# Substitutions in a nanobody against a DUF771 domain-containing protein

The starting design was a 123-residue nanobody whose CDR2 and CDR3 loops lay across a largely helical surface of its target, a DUF771 domain-containing protein. All structures and binding effects described here were computed, not measured.

Target sequence: MNKLIVNLENITVALPEDKVIIEKEEYDMLKKNANKGKYMTMNELLELLSVSRPWLIENILYRPSIKNDIDIEKNPNGFVKYPNSHGSKYLFLASKTKEYFEKNFREILLDT

Starting nanobody: ELQLVESGGGLVQAGGSLTVSCAASGFTFSKLALGWSRQAPGKERELVAAITSGGFTADADTVKGRFTISRDNAKNTLYLQMNSLKPEDTAMYYCAATTSIGGRGGVRAFDYWGQGTQVTVSG

Predicted starting complex, target first:
């Protein structure tokens, strides 16, 4: 258990210019937020687009022409990491995935 | 339970602007995908614009650049700003909602509908 003991007889406690004091919980939140938003999960994408998982899989993620373009393992400009045979999860590069759907969402919604 | 009520329709001159609104109740508004459709006399209902819970939008070619869909989740309200109105835009405008957009698109993507608000554009 760590203690800071301070005598109150006209003592000034100064912090070095390159240091700050913050709560541990605040530090952990800042560290977590530094990685936040770089990738999206499947569930985050489904909620963002308001579409069902089966629909997304069948019509986008596993349509051969689309998959060849977006799969990071098939195209250097890809942005989707597909699960491998060991049951890994989908990961989507957040900025490129949002850009792709901003350009193509009209066809998803207005296709009759 | 989910109720959608449109308002703001009326008579407007060609070239003018109008905003229609849709108030929603009975469900968590921020989780809905929303849309506007219209039906002119003698025609089938057509989807005009839509917005997802994440803010992605789409609009029909017939209104591209003239209509803007938006949502205010704090007020549980959907909006359609209509600019550069033409007589061809005369129709009953309907608010639409769903929890999950399916693969059929158009009006069939939506499960719930309001009763409509009339927009009349005179030349």
């Amino acid at each position: 258990m760590n203690k800071l003991i301070v005598n109150l007889e006209n003592i000034t406690v100064a912090l070095p210019e390159d240091k700050v004091i913050i709560e541990k919980e605040e530090y952990d939140m800042l560290k977590k937020n530094a990685n936040k938003g770089k990738y999206m999960t499947m569930n985050e994408l489904l909620e963002l687009l308001s579409v069902s998982r089966p629909w997304l899989i069948e019509n986008i993620l596993y349509r051969p022409s689309i998959k060849n373009d977006i799969d990071i393992e098939k195209n250097p400009n890809g942005f989707v990491k597909y699960p491998n045979s060991h049951g890994s999860k989908y990961l989507f590069l957040a900025s490129k995935t949002k850009e792709y759907f901003e350009k193509n969402f009209r066809e998803i919604l207005l296709d009759t | 339970e989910l109720q959608l009520v449109e308002s703001g329709g009326g008579l407007v001159q060609a070239g003018g602007s109008l905003t229609v609104s849709c108030a929603a109740s009975g469900f968590t508004f921020s989780k809905l995908a929303l849309g506007w459709s219209r039906q002119a006399p003698g025609k089938e209902r057509e989807l005009v614009a839509a917005i997802t819970s994440g803010g992605f939008t789409a609009d029909a070619d017939t209104v591209k650049g003239r209509f803007t869909i938006s949502r205010d989740n704090a007020k549980n309200t959907l909006y359609l700003q209509m600019n550069s109105l033409k007589p061809e835009d005369t129709a009953m405008y309907y608010c639409a909602a769903t929890t999950s957009i399916g693969g059929r698109g158009g009006v069939r993507a939506f499960d719930y509908w309001g009763q409509g608000t009339q927009v009349t554009v005179s030349g």

Numbering is sequential along each chain, not by an antibody scheme. CDR2 hydrogen-bonded to target Glu47, Leu48 and Ser50 and covered target Phe105, while CDR3 met target Ser50 to Ser52 and Leu109. Framework Leu47 rested on target Leu109 and Leu110, and framework Asp61 formed a salt bridge with target Arg106. Each round modified the best design so far, called the reference.

## Round 1: alanine 58 to tyrosine, glycine 102 to proline

Ala58 lay against target Arg106 and Leu109, and Gly102 grazed target Trp55. With the reference as the baseline, the pair lowered predicted affinity. No reliable pose emerged; added bulk or a stiffened CDR3 may have interfered.

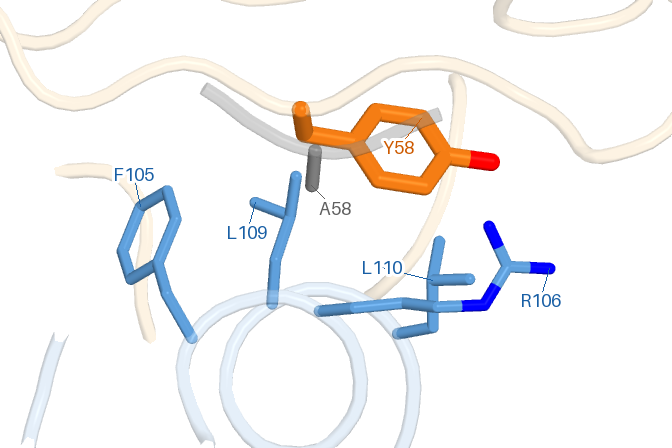
Alanine 58 (gray) to tyrosine (orange), with target Phe105, Arg106, Leu109 and Leu110 (blue). Each close-up shows one of several predicted models, with close polar atoms joined by dashes; some don't hold up in repeat predictions, and the text doesn't count them.

## Round 2: serine 53 to leucine, aspartate 59 to lysine, serine 100 to aspartate

Ser53 hydrogen-bonded to target Glu47 and Ser50, Asp59 to target Arg106, and Ser100 to target Ser52. According to the model, these substitutions likely diminished binding. The geometry was uncertain, but losing the Ser53 hydroxyl could have contributed.

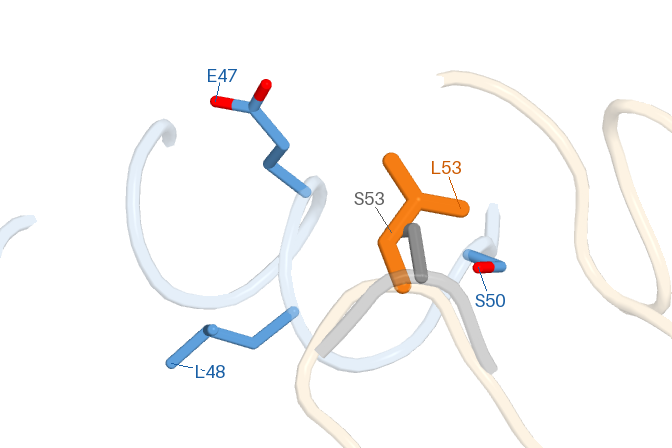
Serine 53 to leucine, with target Glu47, Leu48 and Ser50.

## Round 3: alanine 33 to glutamine, phenylalanine 56 to glutamine

Ala33, in CDR1, brushed target Ser50; Phe56 nestled among target Leu48, Leu49, Lys98, Phe101, Glu102 and Phe105. By the model's reckoning, the variant was a far weaker binder than the reference. It could not be placed reliably, and polar glutamine probably suited that largely hydrophobic patch poorly.

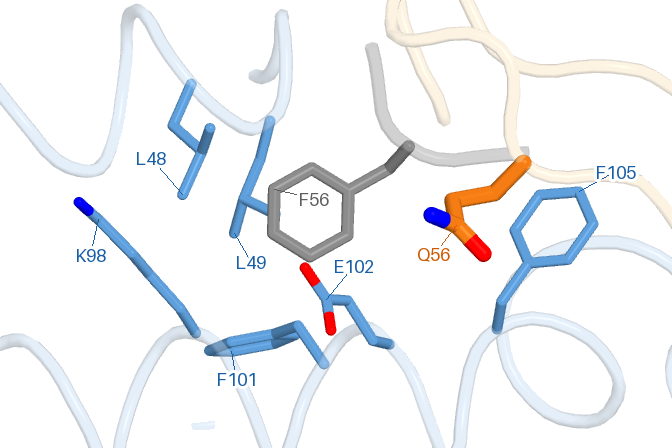
Phenylalanine 56 to glutamine, with target Leu48, Phe101 and Phe105.

## Round 4: glycine 54 to leucine

Gly54 shared a backbone hydrogen bond with target Leu48. Versus the reference, the variant was predicted to be much the weaker binder. Its pose was unresolved, but this CDR2 turn may need glycine's small size or backbone freedom.

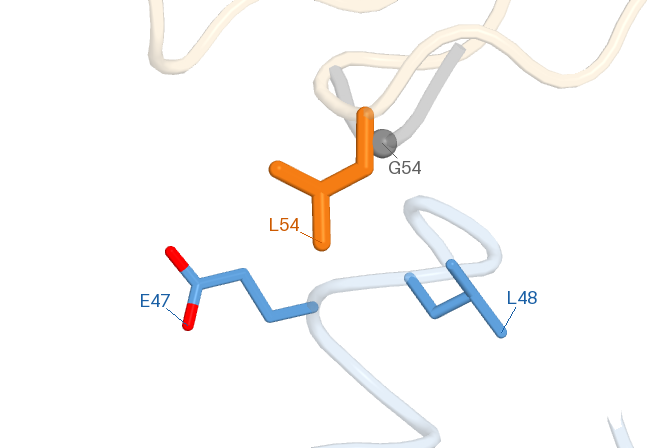
Glycine 54 to leucine, with target Glu47 and Leu48.

## Round 5: phenylalanine 56 to tyrosine, serine 100 to phenylalanine, isoleucine 101 to methionine

Phe56 occupied the hydrophobic patch, Ser100 bonded to target Ser52, and Ile101 contacted target Ser50, Val51 and Leu109. In simulations, the variant was predicted to bind less favorably than the reference. Without a dependable pose, the cause remained open.

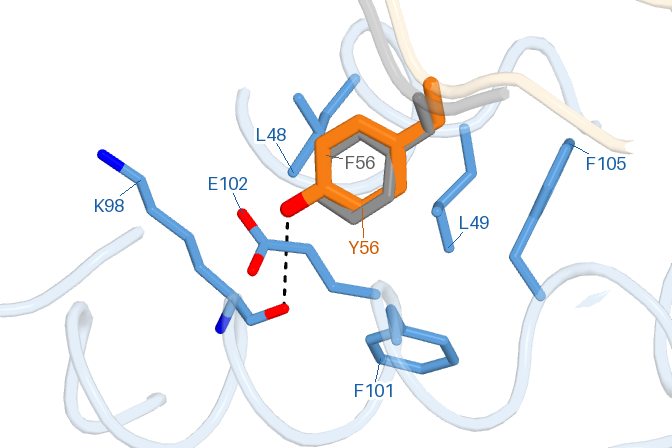
Phenylalanine 56 to tyrosine, with target Leu48, Phe101 and Phe105.

## Round 6: alanine 58 to aspartate, glycine 103 to leucine

Ala58 adjoined target Arg106 and Leu109, and Gly103 skimmed target Trp55. Relative to the reference, predicted affinity fell sharply. The new contacts were uncertain, though burying a carboxylate beside target Leu109 could have been costly.

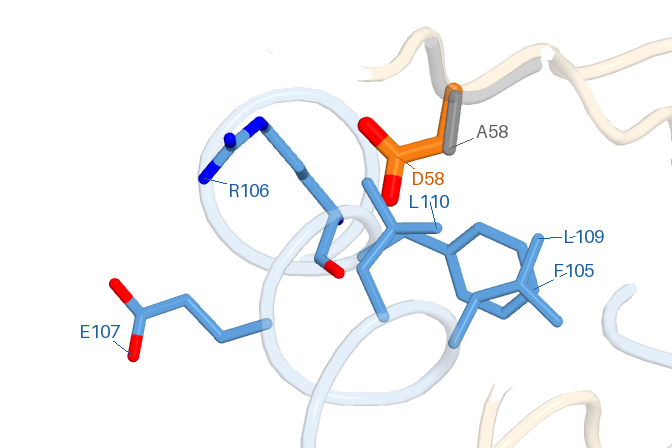
Alanine 58 to aspartate, overlaid on the reference pose, with target Arg106 and Leu109.

## Round 7: threonine 52 to alanine, serine 53 to tyrosine, isoleucine 101 to threonine

Thr52 and Ser53 hydrogen-bonded to the target backbone at Leu48 and Glu47, respectively; Ile101 covered target Val51 and Leu109. The model indicated greatly diminished binding. It offered no trustworthy pose, but losing two short hydroxyl side chains and some hydrophobic surface plausibly weakened both loops.

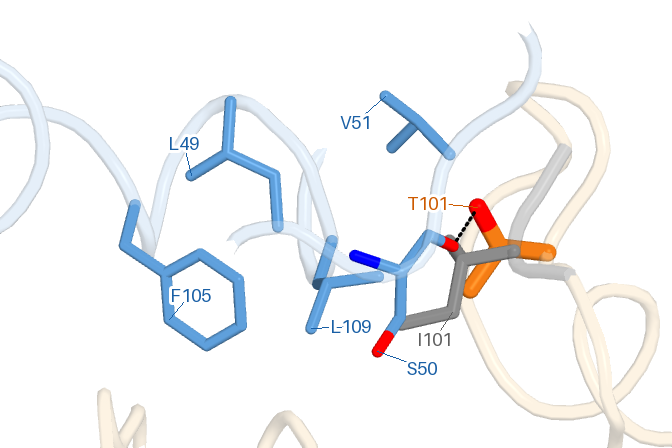
Isoleucine 101 to threonine, with target Ser50, Val51 and Leu109.

## Round 8: aspartate 59 to tyrosine, isoleucine 101 to proline, glycine 106 to serine

The original residues made backbone hydrogen bonds to target Arg106, Ser50 and Leu109, respectively. The model rated the variant a much weaker binder than the reference. Its placement was unclear; proline, lacking an amide hydrogen, may have disrupted backbone pairing.

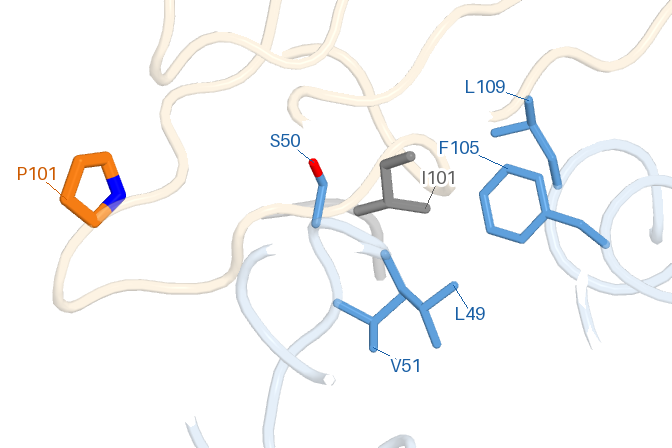
Isoleucine 101 to proline, overlaid on the reference pose, with target Ser50 and Val51.

## Round 9: glycine 102 to lysine

Gly102 lay just within reach of target Trp55. Versus the reference, the variant was predicted to be the stronger binder, and it became the new reference. Lys102 only brushed target Ser52 and Trp55, while binder Ala50 drew back from target Leu109. These contacts did not explain the gain.

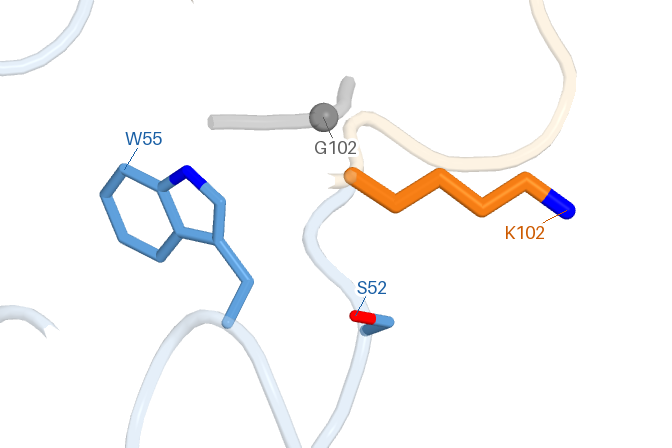
Glycine 102 to lysine, with target Ser52 and Trp55.

## Round 10: alanine 33 to glutamine, isoleucine 101 to methionine

Ala33 bordered target Ser50, and the Ile101 backbone now paired with target Ser50 and Ser52. In the simulated complex, the variant was expected to bind far less favorably than the reference. No convincing pose resulted; crowding near target Ser50 or loss of isoleucine's branched shape might have been responsible.

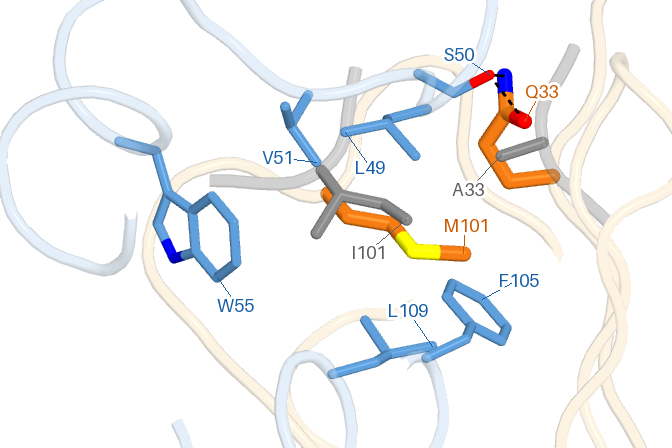
Isoleucine 101 to methionine and alanine 33 to glutamine, with target Ser50, Val51 and Leu109.

## Round 11: threonine 57 to glutamine, glycine 103 to valine

Thr57 grazed target Phe105, and the Gly103 backbone hydrogen-bonded to target Trp55. Against the reference, the pair raised predicted affinity and was carried forward. Gln57 lightly touched target Phe105 and Arg106, and Val103 merely brushed target Trp55. Binder Arg104 settled against target Trp55 and Asn59, albeit near the like-charged target Arg63, while binder Gly106 lost its bond to target Leu109. The new packing may have outweighed these costs.

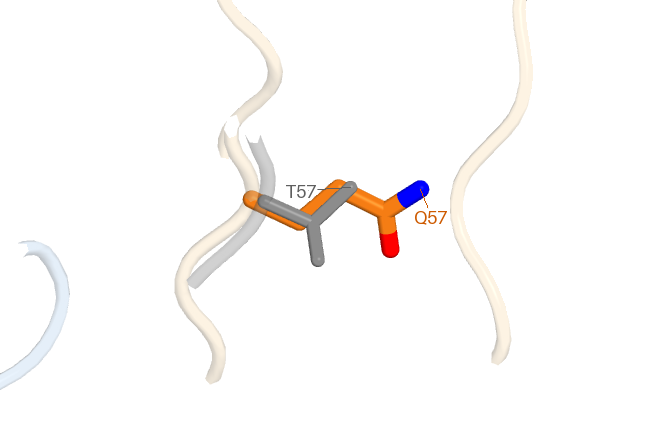
Threonine 57 to glutamine, with no target residue close enough to draw.

## Round 12: alanine 50 to aspartate, threonine 52 to aspartate, phenylalanine 56 to proline

Ala50 skimmed target Leu109, while Thr52 and Phe56 both met target Leu48, Leu49 and Phe105. According to the model, the substitutions likely diminished binding severely. The pose was indeterminate, but two carboxylates and a proline probably matched this nonpolar surface badly.

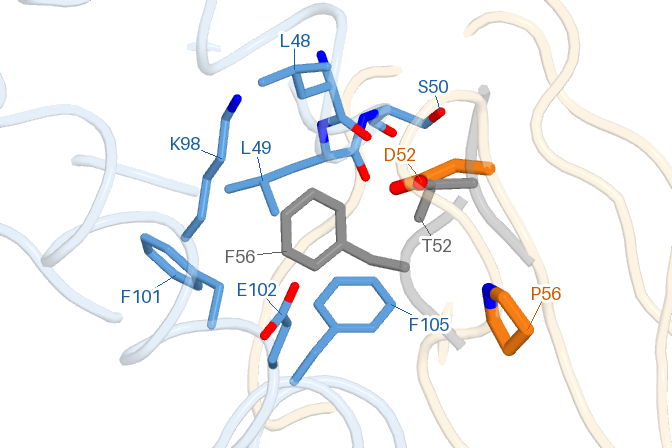
Phenylalanine 56 to proline and threonine 52 to aspartate, overlaid on the reference pose, with target Leu48, Leu49 and Phe105.

## Round 13: isoleucine 101 to tyrosine, lysine 102 to histidine

Ile101 sat among target Ser50, Val51, Trp55 and Leu109; Lys102 grazed target Ser52 and Trp55. By the model's reckoning, the variant bound far more weakly than the reference. Tyr101 lost the packing against target Trp55 and the backbone bond to target Ser52, and His102 brushed only target Trp55. The tyrosine ring may have fitted poorly, although neither substitution was tested alone.

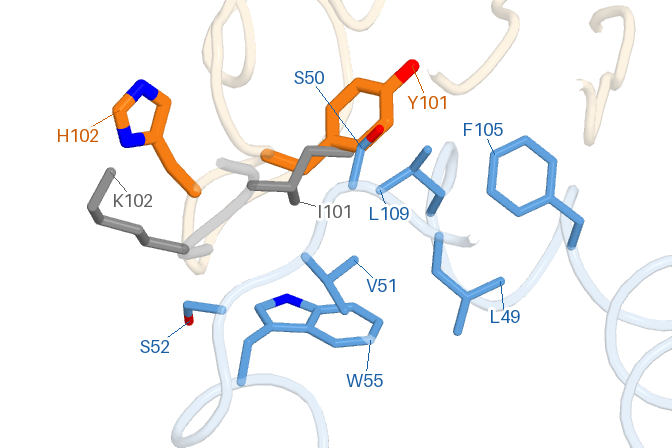
Isoleucine 101 to tyrosine and lysine 102 to histidine, with target Val51, Ser52 and Trp55.

## Round 14: alanine 58 to tyrosine

Ala58 now rested on target Arg106 and Leu110. Versus the reference, the variant was predicted to be the weaker binder. Tyr58 additionally reached target Leu109, to which binder Gly106 bonded again. Added contacts did not explain the decline, though the large ring may have strained the fit.

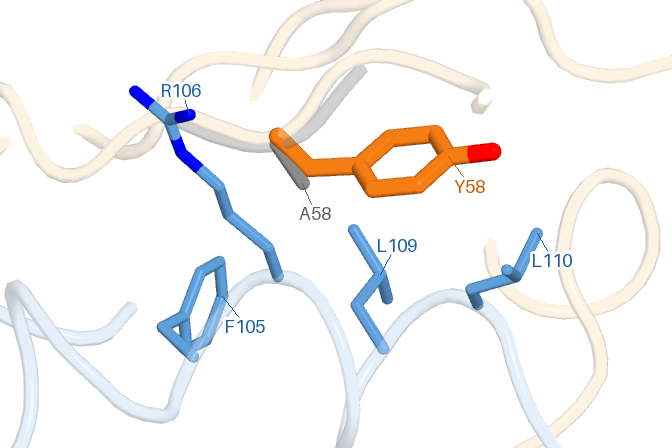
Alanine 58 to tyrosine, with target Arg106, Leu109 and Leu110.

## Round 15: alanine 33 to phenylalanine, isoleucine 101 to proline, valine 103 to arginine

Ala33 bordered target Ser50, Ile101 paired with the target backbone, and Val103 brushed target Trp55. Simulations predicted that the variant would bind much less favorably than the reference. Its arrangement was unreliable; crowding at position 33 or broken backbone pairing could have contributed.

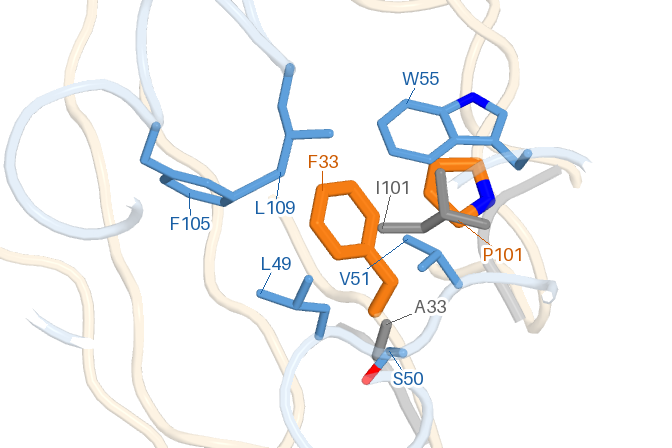
Isoleucine 101 to proline and alanine 33 to phenylalanine, with target Ser50, Val51 and Trp55.

## Round 16: serine 53 to asparagine, phenylalanine 56 to leucine

Ser53 bonded to target Glu47 and Ser50, and Phe56 filled the patch around target Phe105. With the reference as the baseline, the pair lowered computed affinity. Asn53 kept the bonds to target Ser50 but not Glu47, and Leu56 no longer reached target Lys98. Binder Gly54 also lost its bond to target Leu48, suggesting a loosened CDR2 turn.

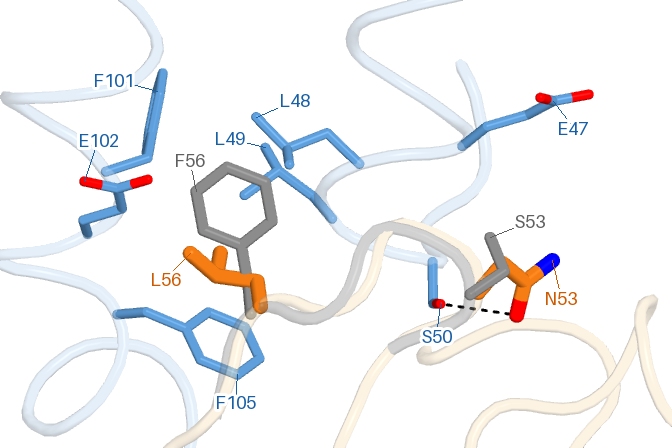
Phenylalanine 56 to leucine and serine 53 to asparagine, with target Glu47, Ser50 and Phe105.

## Round 17: alanine 33 to aspartate

Ala33 made only glancing contact with target Ser50. The model indicated that aspartate likely diminished binding greatly. Asp33 hydrogen-bonded to target Ser50, but binder Ser53 lost its bond to target Glu47 and its backbone bond to target Ser50, and binder Thr52 left target Leu49. The larger, charged side chain apparently unsettled the existing network.

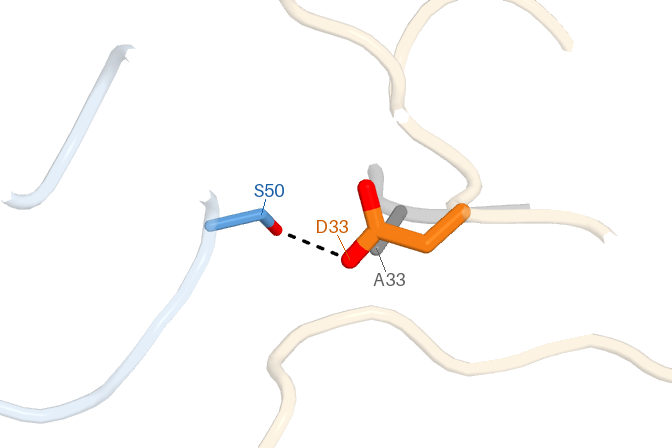
Alanine 33 to aspartate, with target Ser50.

## Round 18: phenylalanine 56 to isoleucine, serine 100 to lysine, valine 103 to glycine

Phe56 covered the hydrophobic patch, Ser100 bonded to target Ser52, and Val103 grazed target Trp55. By the model's reckoning, the variant was a stronger binder than the reference, and it was retained. Ile56 contacted target Leu48, Glu102 and Phe105, and Lys100 lay against target Val51. Binder Gly103 and Gly106 regained backbone bonds to target Trp55 and Leu109. Ile101 reached target Phe105 but lost its bond to target Ser52, and binder Arg104 left target Trp55 and Asn59. CDR3 may have seated better, but no single substitution could be credited.

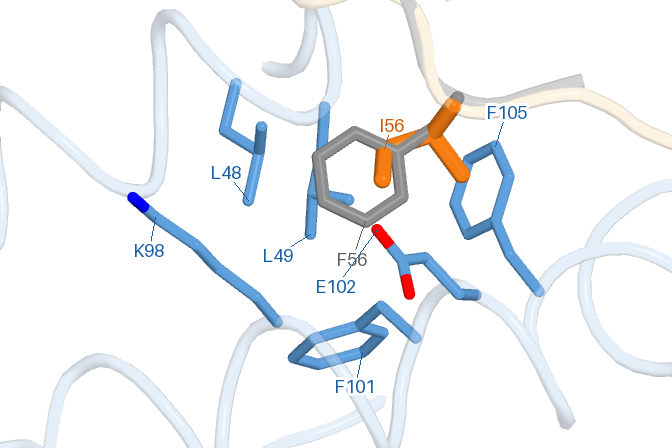
Phenylalanine 56 to isoleucine, with target Leu48, Glu102 and Phe105.

## The final design and what the predictions favored

The round 18 variant ranked highest, with predicted binding far better than the start's and a moderately confident interface. It differed from the start by Ile56, Gln57, Lys100 and Lys102.

Final nanobody: ELQLVESGGGLVQAGGSLTVSCAASGFTFSKLALGWSRQAPGKERELVAAITSGGIQADADTVKGRFTISRDNAKNTLYLQMNSLKPEDTAMYYCAATTKIKGRGGVRAFDYWGQGTQVTVSG

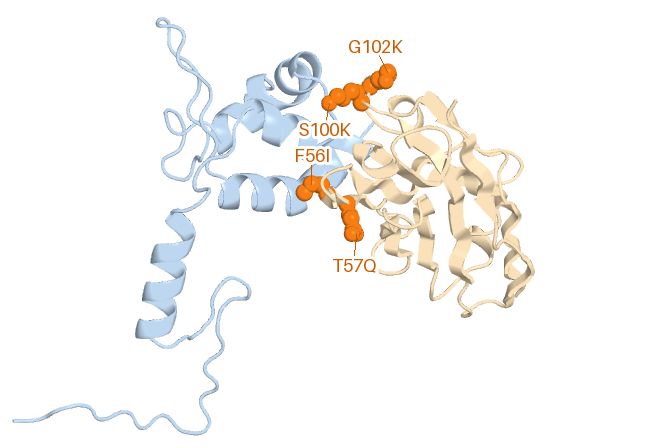
The final complex, with the target pale blue, the binder pale orange and side chains differing from the start as orange spheres.

The predictions favored small binder residues around target Glu47 to Ser50: Ala33, Gly54 and the hydrogen-bonding hydroxyls of Thr52 and Ser53. They favored hydrophobic side chains at binder positions 56 and 101, ultimately isoleucine at both, against target Leu48, Val51, Phe105 and Leu109, with framework Leu47 extending that cover. Target Arg106 was met by compact Ala58 and by salt bridges from Asp59 and Asp61. At the CDR3 edge, Lys102 improved predicted binding by itself, while Gly103 and Gly106 supplied backbone bonds.

The clearest substitutions to avoid, each unfavorable alone in the model, were aspartate at binder position 33, leucine at 54 and tyrosine at 58. Polar residues or proline at 56, and every replacement tried for Ile101, also fared poorly, although these were tested only in combination.